# A minibinder against a Streptomyces DUF6892 protein

The target was a DUF6892 domain-containing protein from Streptomyces.

Target sequence: MAAFKDFNLKLVVIDVLMYRQGLLTPAFDLDTRMRERGIEIPAVYVLENDIDDEILDESRTFFEELVIADELLAEVDLLCFDAGQEIYRHCAPAWGGEDDLFDIRSLDDLALLPNLKRVTAVHDGVLVAPGKWETFAARGIEAS

Starting binder sequence: DVLEILFPFEAVDEDGNEYYFNVRIYIGKKGDIYVIIRKRKGELTEEILEKILEKVAEKIEEAQ

Predicted structure:
């Protein structure tokens, strides 16, 4: 049973598997789900209701409860920590990338990714874990 | 009848600092405008925001 300790790192893994590679299906599509509820533009909705600074409850529940098979975790050879990733639009559709909402503070969950070879956006992205450069170097992971 | 416009904003200042933002514009039926600025690189200073908003105005005019 693969359980992530850091939810925000889990989101980056989901972004790769669900949105970049399409291996984790069916994809969570916030726009479709909110339109079914009568909300045409999620980003406008959260701004008008002053909830633009949080992860939507529906999104948090779905991604927290999502179980990722070990076979899929083994397919992850690249992670991107960029603030512009697709998953963030599905969690907080008007997020500006300026606050700590999605900050990743621990890399302990890298143990769940046996084939991870490369990571990007390490300096400018959401990864703030102490010792991150040293952690990647020690594991032989190419970091940029 | 909601119009969505997406564009990147990239700049380098006099000191060589780089800026990269993704900008999303929603124009509602009543003409109300929402601008969402997603930081990729660099700080959203008042100077950078002013330049982004100038570009936003250009994009809106182009879209009619």
């Amino acid at each position: 049973m693969a359980a992530f300790k850091d939810f925000n790192l889990k989101l980056v893994v989901i972004d790769v598997l669900m949105y970049r590679q399409g291996l984790l299906t069916p994809a969570f599509d916030l726009d479709t789900r909110m339109r079914e509820r009568g909300i045409e533009i999620p980003a406008v909705y959260v701004l008008e209701n002053d909830i633009d600074d949080e992860i939507l409850d529906e999104s948090r529940t779905f991604f927290e409860e999502l179980v990722i098979a070990d076979e899929l975790l083994a397919e992850v050879d690249l992670l991107c920590f960029d603030a512009g990733q697709e998953i963030y639009r599905h969690c907080a559709p008007a997020w500006g990338g300026e606050d700590d909402l999605f900050d990743i503070r621990s890399l302990d969950d890298l143990a769940l990714l046996p084939n991870l070879k490369r990571v990007t956006a390490v300096h400018d992205g959401v990864l703030v874990a102490p010792g991150k450069w040293e952690t990647f170097a020690a594991r032989g992971i190419e970091a940029s | 009848d909601v119009l969505e416009i997406l564009f990147p904003f990239e700049a380098v200042d006099e000191d060589g600092n780089e800026y990269y933002f993704n900008v999303r514009i929603y124009i509602g039926k009543k003409g109300d405008i929402y601008v969402i600025i997603r930081k990729r690189k660099g700080e959203l200073t008042e100077e950078i925001l002013e330049k982004i908003l100038e570009k936003v105005a250009e994009k809106i005019e182009e879209a009619q």

Every structure and binding outcome described here was computed, and none was measured in an experiment.

## The binder's second and third strands

The first variant combined three swaps, Y26S+I36V+R38P. In the starting binder, Y26 on the second strand lay against target I41, A43 and V44. On the third strand, I36 touched target L47 and A94, while R38 hydrogen-bonded to the backbone of target A83 and W95. With these swaps engineered in, the target was predicted to find the binder a far looser partner, and no reliable bound arrangement emerged. Two swaps removed packing surface, and proline both removed the arginine's hydrogen bonds and may have distorted the strand. Their separate effects could not be told apart.

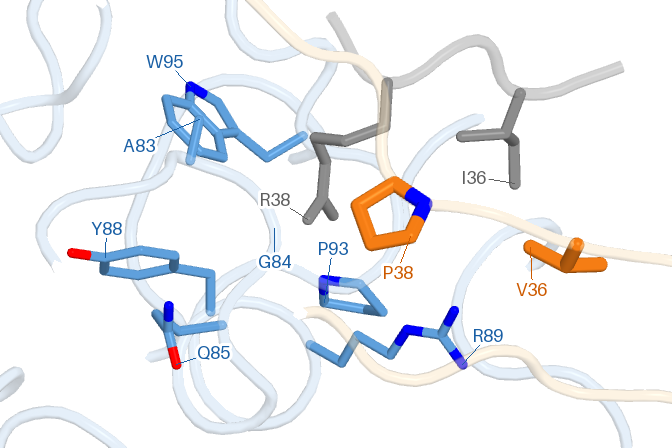
R38P and I36V near target A83, Q85, Y88 and W95, with old side chains in gray, new ones in orange and target residues in blue. The close-ups each come from a single predicted structure, whose polar contacts are dashed; only those that persist from model to model count as bonds in the text.

R40V replaced a binder arginine that rested on target D82 and G84 and formed a salt bridge with D82. Introduced into the starting design, it produced a gain in predicted binding, and this variant became the parent, the design on which further swaps were made. Valine kept only the contact with target D82. Elsewhere, binder I36 reached target A43, while binder Y26 and Y34 lost some packing and binder D32 no longer sat close to the like charge of target E48. The salt bridge was apparently dispensable, although the local contacts did not explain the gain.

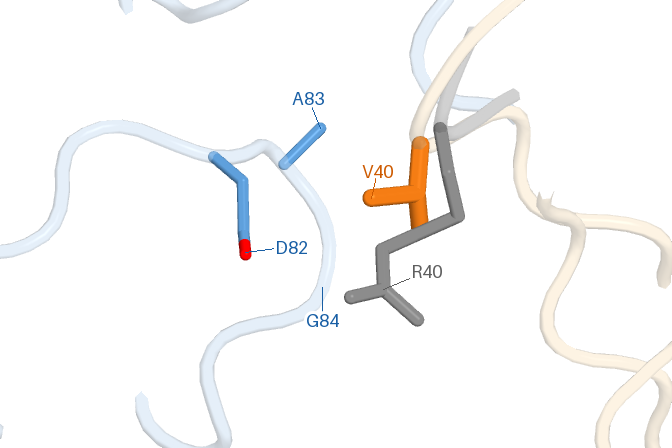
R40V beside target D82, A83 and G84.

Y34R+R38E+L44A altered binder Y34, which touched target V44; R38, which lay on target W95 and bonded to its backbone; and L44, which grazed target E98. The combination was evaluated for its effect on binding, and the computed call was strongly unfavorable. The binder could not be placed with confidence. Glutamate cannot donate the hydrogen bonds that arginine offers to backbone carbonyls, making R38E a plausible cause, but the other swaps may have contributed.

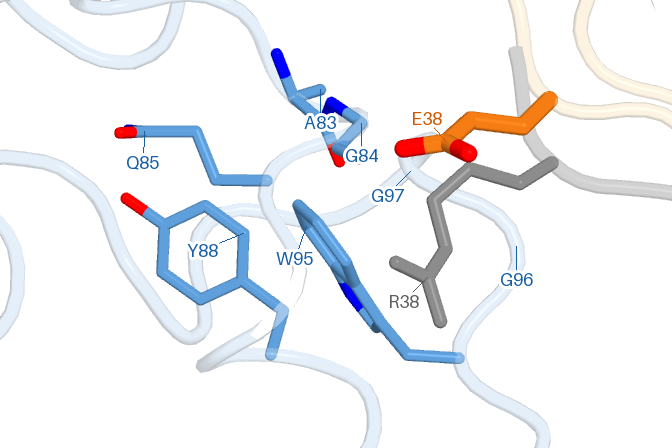
R38E among target A83, Q85, Y88, W95 and G96.

K39R changed a binder lysine that made a backbone-to-backbone hydrogen bond with target G96, touched target G97 and E98, and paired with the charge of E98. In this variant, predicted recognition of the target was about equal to that of the parent, which was retained. Arginine preserved the backbone bond and the salt bridge and added a hydrogen bond to the backbone of target G97. The two basic residues seemed to do much the same job.

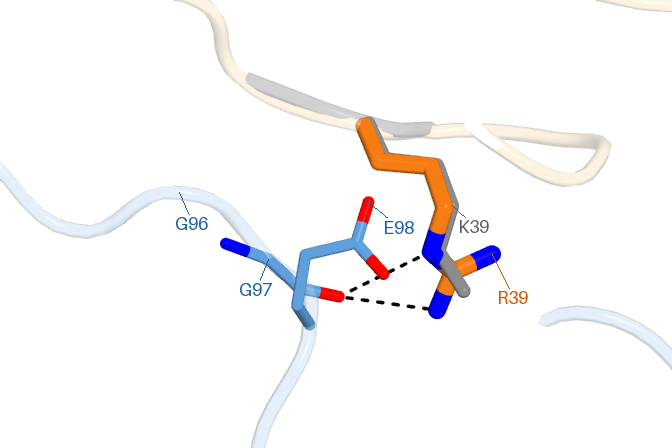
K39R alongside target G96, G97 and E98.

V40F put an aromatic ring in place of the binder valine that touched target D82. The modelled interaction lost a great deal of strength against the parent, and no trustworthy complex was obtained. Length alone was an unlikely cause, since arginine had fitted here. A bulky, rigid, nonpolar ring may have been harder to accommodate beside the target's acidic loop residue.

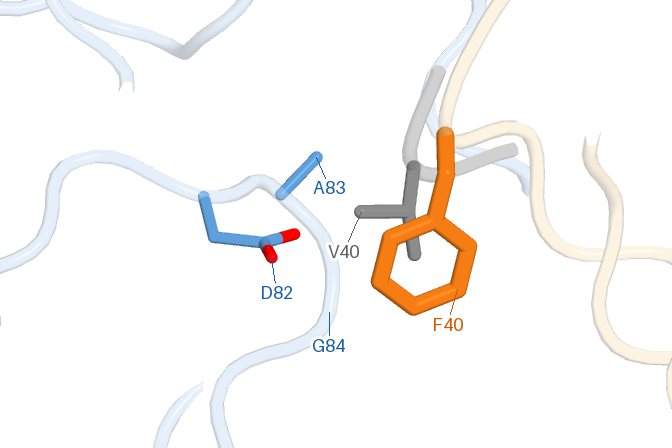
V40F near target D82, A83 and G84.

## The patch around target A43, V44 and L47

I36F enlarged a binder side chain that, in the parent, touched target A43 and A94. With phenylalanine engineered in, the target was expected to find the binder a tighter partner, and the variant became the new parent. The ring kept both alanine contacts and also reached target V44 and L47, while binder E4 gained a salt bridge with target R89. Phenylalanine probably covered the nonpolar surface between the target's helix and its A94 loop more fully than isoleucine had.

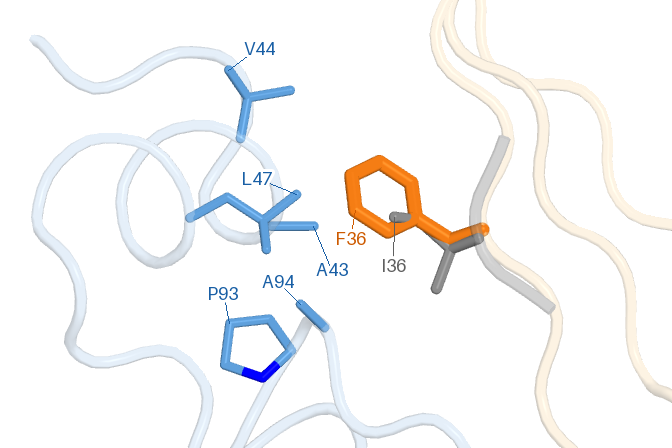
I36F with target A43, V44, L47, P93 and A94.

## The target loops around D82, G96 and D124

K39R+V40R+K41A changed consecutive binder residues: K39 paired with target G96 and E98, V40 touched target D82, and K41 leaned on target D124. Introduced into the parent, the set produced essentially no net change in predicted binding and was not kept. Binder R40 regained its salt bridge with target D82, R39 lacked the one with target E98, and A41 still touched target D124. Binder R38 gained contact with target A83, while binder E4 lost its bridge to target R89. Gains and losses may have cancelled, so arginine at position 40 could not be judged alone.

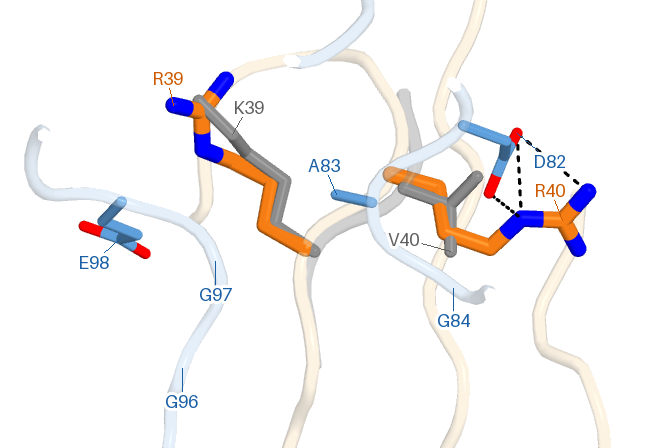
K39R and V40R near target D82, G84, G96 and E98.

R38K kept the positive charge of a binder residue that hydrogen-bonded to the backbone of target Q85 and W95 and lay against target W95 and G96. Its effect on binding was evaluated, and the prediction was strongly unfavorable, with no dependable placement of the binder. This single swap showed that charge was not enough in the model. Arginine's flat guanidinium group can donate hydrogen bonds in several directions, and lysine probably could not span the same backbone groups.

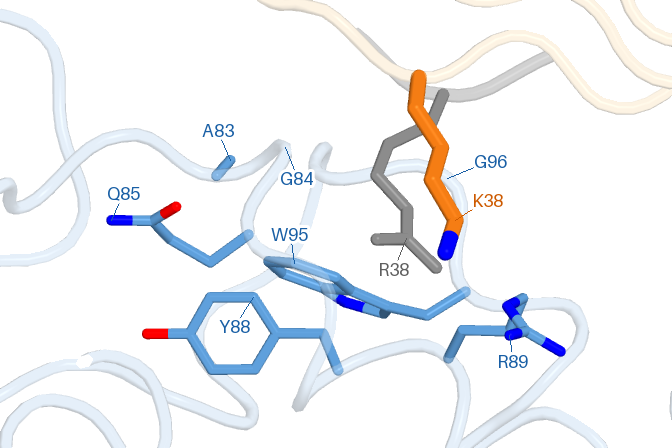
R38K among target A83, Q85, W95 and G96.

K39R was then tried on the parent carrying F36, where binder K39 still bonded to the backbone of target G96 and formed a salt bridge with target E98. Modelled recognition was again about equal to the parent's, and lysine stayed. Arginine kept those interactions and once more reached the backbone of target G97. An additional hydrogen bond need not add affinity, perhaps because it only replaces one made with water.

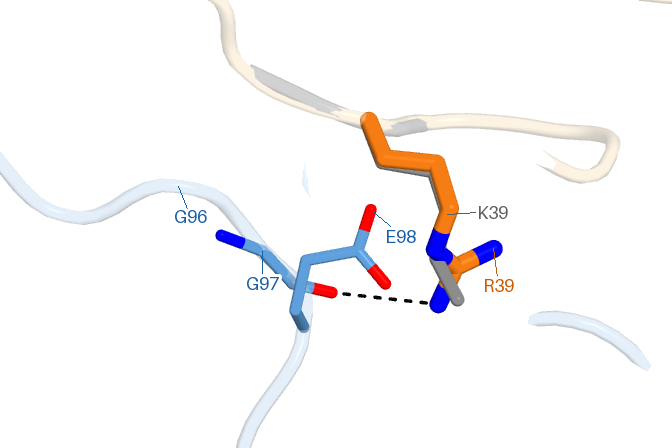
K39R next to target G96, G97 and E98.

P8L replaced a proline in the binder's first strand that had no consistent contact with the target. The computed interaction kept roughly the strength of the parent, and the swap was not carried forward. Leucine also stayed clear of the target. A salt bridge appeared between binder K29 and target E40, as did a hydrogen bond from binder R38 to the backbone of target A83, without evident benefit.

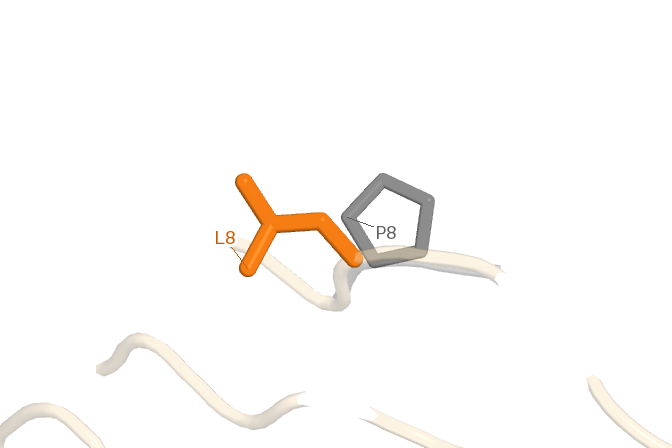
P8L, with no target residue near enough to be drawn.

K41H altered the binder lysine that rested against target D124. With histidine in this position, the target was predicted to find an essentially unchanged partner, so the parent stood. Histidine maintained the contact and hydrogen-bonded to target D124, while the bridge between binder E4 and target R89 disappeared. Taken with the earlier variant containing alanine here, this suggested a tolerant position.

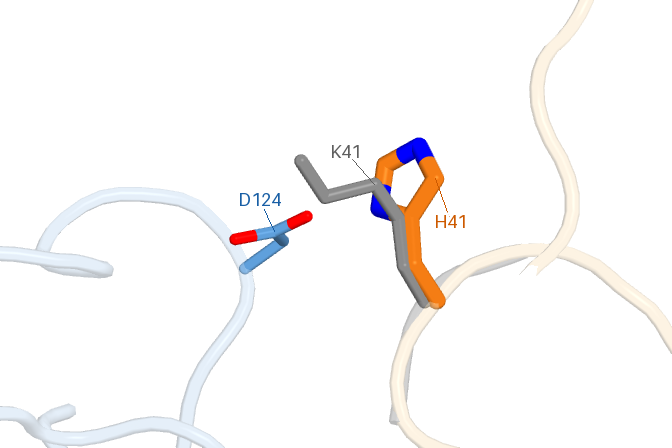
K41H beside target D124.

K39L removed the charge from the binder residue that paired with target E98 and bonded to the backbone of target G96. Placed in the parent, it produced no appreciable change in predicted binding and was set aside. Leucine gave up the salt bridge but kept the backbone bond and the packing against target E98, though binder R38 no longer touched target G96. Position 39 therefore appeared to contribute more through its main chain than through its charge.

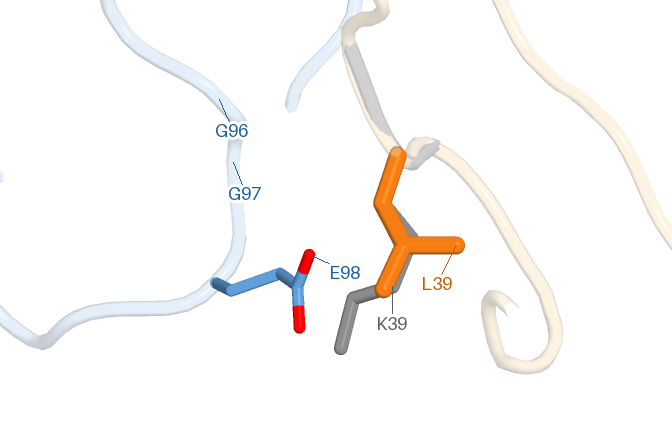
K39L alongside target G96, G97 and E98.

## The surface around target I41

Y26W enlarged the binder ring that lay against target I41. When the swap was evaluated for binding, the computed call was unfavorable. Tryptophan still touched target I41 and found no new partner, while binder E4 lost its salt bridge with target R89. That bridge had also vanished in neutral variants, so the contacts did not explain the decline. The larger ring may simply have fitted less comfortably.

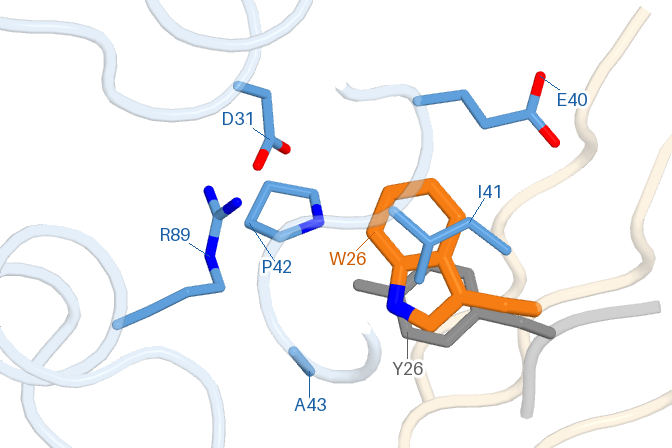
Y26W near target E40, I41, P42, A43 and R89.

Y26Q exchanged the same tyrosine, packed against target I41, for a flexible polar side chain. In this variant, predicted recognition was far poorer than in the parent. Glutamine made no lasting contact with the target, and the binder adopted a different pose. Together with the tryptophan result, this suggested that a ring of about tyrosine's size helped to seat the binder on the target's isoleucine.

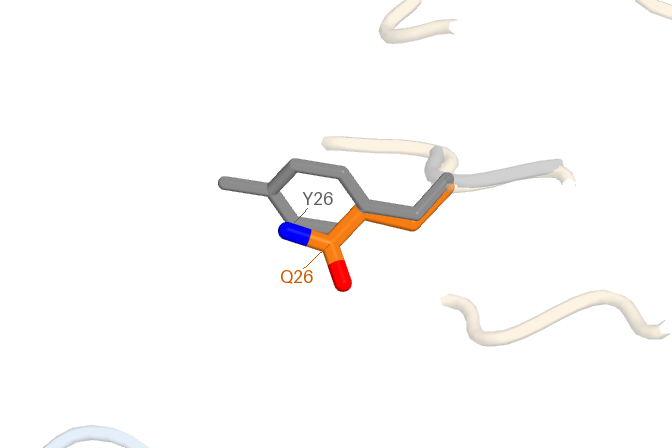
Y26Q, with the old binder laid onto the new pose and no target residue close enough to be drawn.

A11D+G28D+K39R changed two binder residues without steady target contacts, A11 and G28, along with the lysine that engaged target G96 and E98. The modelled interaction gained strength over the parent, and all three swaps were carried forward. Binder D11 remained out of contact, D28 just brushed target I41, and R39 added its bond to the backbone of target G97. Binder R38 gained a hydrogen bond to the backbone of target A83, and binder E4 lost its bridge to target R89. Because K39R alone had been neutral in the same parent, the gain probably required at least one of the aspartates, but the contacts did not reveal which or why.

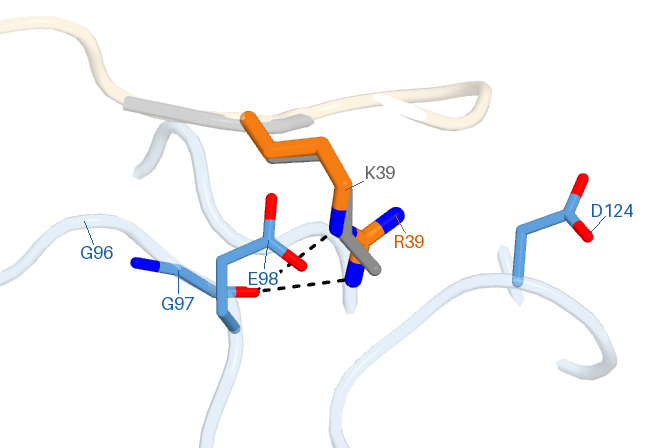
K39R with target G96, G97, E98 and D124.

## The third strand and the binder's periphery

F36H put a smaller, polar ring where the binder's phenylalanine touched target A43, V44, L47 and A94. With this swap built in, the target was predicted to find the binder a much looser partner, and no convincing bound structure was found. Those target side chains offer histidine no hydrogen-bonding partner to repay the loss of water. Since isoleucine had also supported a complex, nonpolar character seemed to matter more than having a ring.

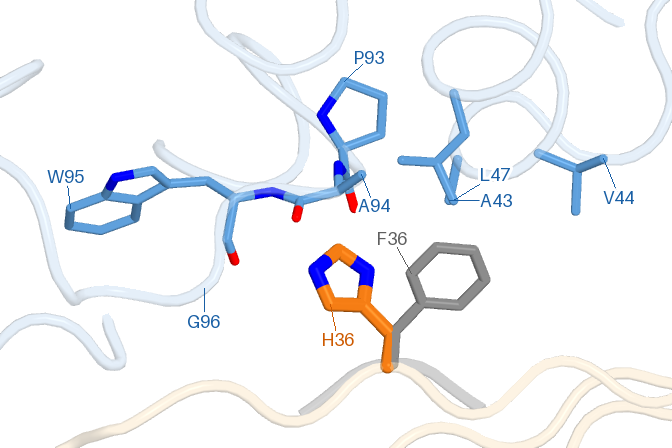
F36H laid onto the earlier design's pose, near target A43, V44, L47 and A94.

T45D+K55R+V56A altered one loop residue and two helix residues of the binder, none in regular contact with the target. Introduced into the parent, the swaps produced no real change in expected binding and were not retained. The new residues likewise stayed off the interface, which probably explained their lack of effect.

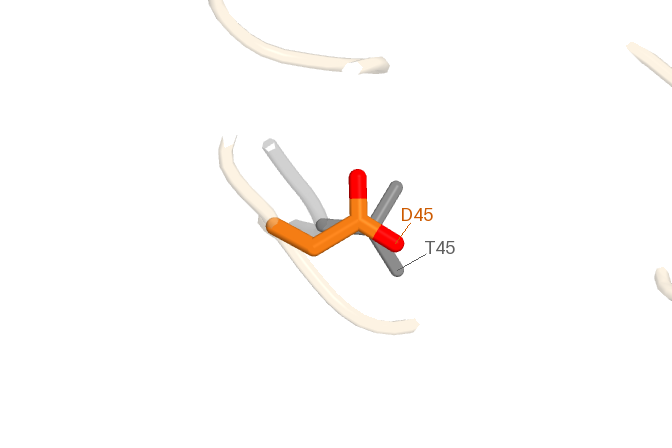
T45D, with no target residue within drawing range.

D32N neutralized a binder aspartate that had been near target E48 in the starting design but had no persistent contact in the parent. Its effect on binding was assessed, and the predicted call was neutral, leaving the parent in place. Asparagine did not engage the target either, and there was presumably little repulsion left to relieve.

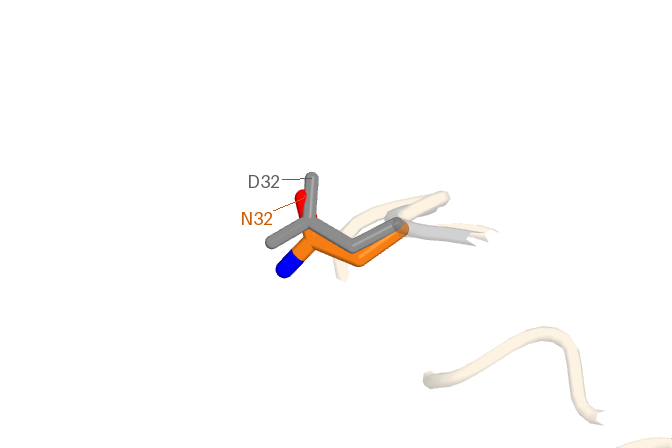
D32N, with no target residue close enough to appear.

D1S+V40H+E43K changed the binder valine on target D82 and two loop residues, D1 and E43, that lacked stable target contacts. Computed recognition was poorer than in the parent. Yet binder H40 hydrogen-bonded to target D82 and touched target G84, and binder K43 grazed target E98. New hydrogen bonds also linked binder R39 to target D124 and binder L44 to target E98. These added contacts did not account for the loss, and no single swap could be blamed.

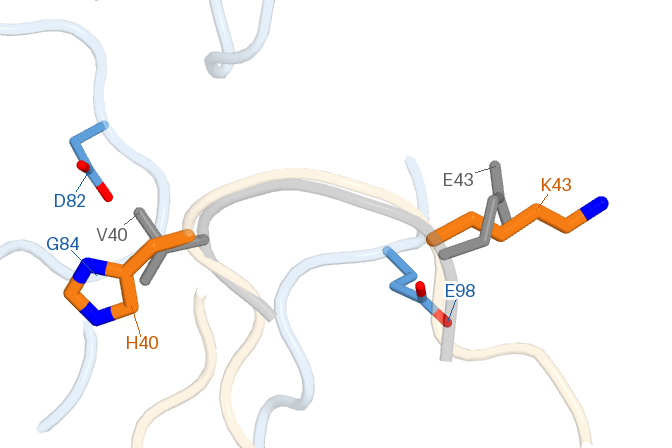
V40H and E43K near target D82, G84 and E98.

## The interface as a whole

The best design overall carried A11D+G28D+I36F+K39R+R40V. It was predicted to bind far better than the starting design, and its interface was modelled with confidence.

Final binder sequence: DVLEILFPFEDVDEDGNEYYFNVRIYIDKKGDIYVFIRRVKGELTEEILEKILEKVAEKIEEAQ

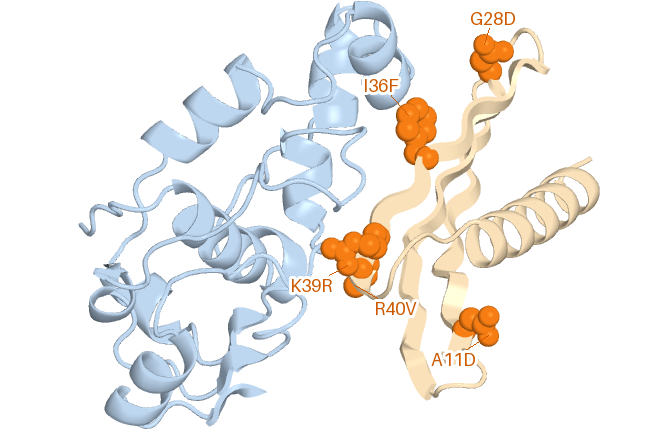
The whole final complex, with the target in pale blue, the binder in pale orange and the side chains that differ from the start as orange spheres.

The predictions favored an interface carried by binder positions 26, 36 and 38. Position 26 did best with tyrosine against target I41. Position 36 called for a large nonpolar side chain, with phenylalanine covering target A43, V44, L47 and A94. Position 38 needed arginine, which in the final design bonded to the backbone of target A83 and W95. Next to these, valine was the preferred residue at binder position 40, against target D82. Binder position 39 kept its backbone bond to target G96 with lysine, arginine or leucine, and position 41 also tolerated change. Aspartates at binder positions 11 and 28 were favored only as part of a combination.

The predictions argued against glutamine or tryptophan at binder position 26, histidine at 36, phenylalanine at 40, and even as conservative a replacement as lysine at 38. They gave little reward for extra hydrogen bonds or salt bridges at positions 39 to 41, and favored keeping the nonpolar packing and the arginine's hold on the target backbone.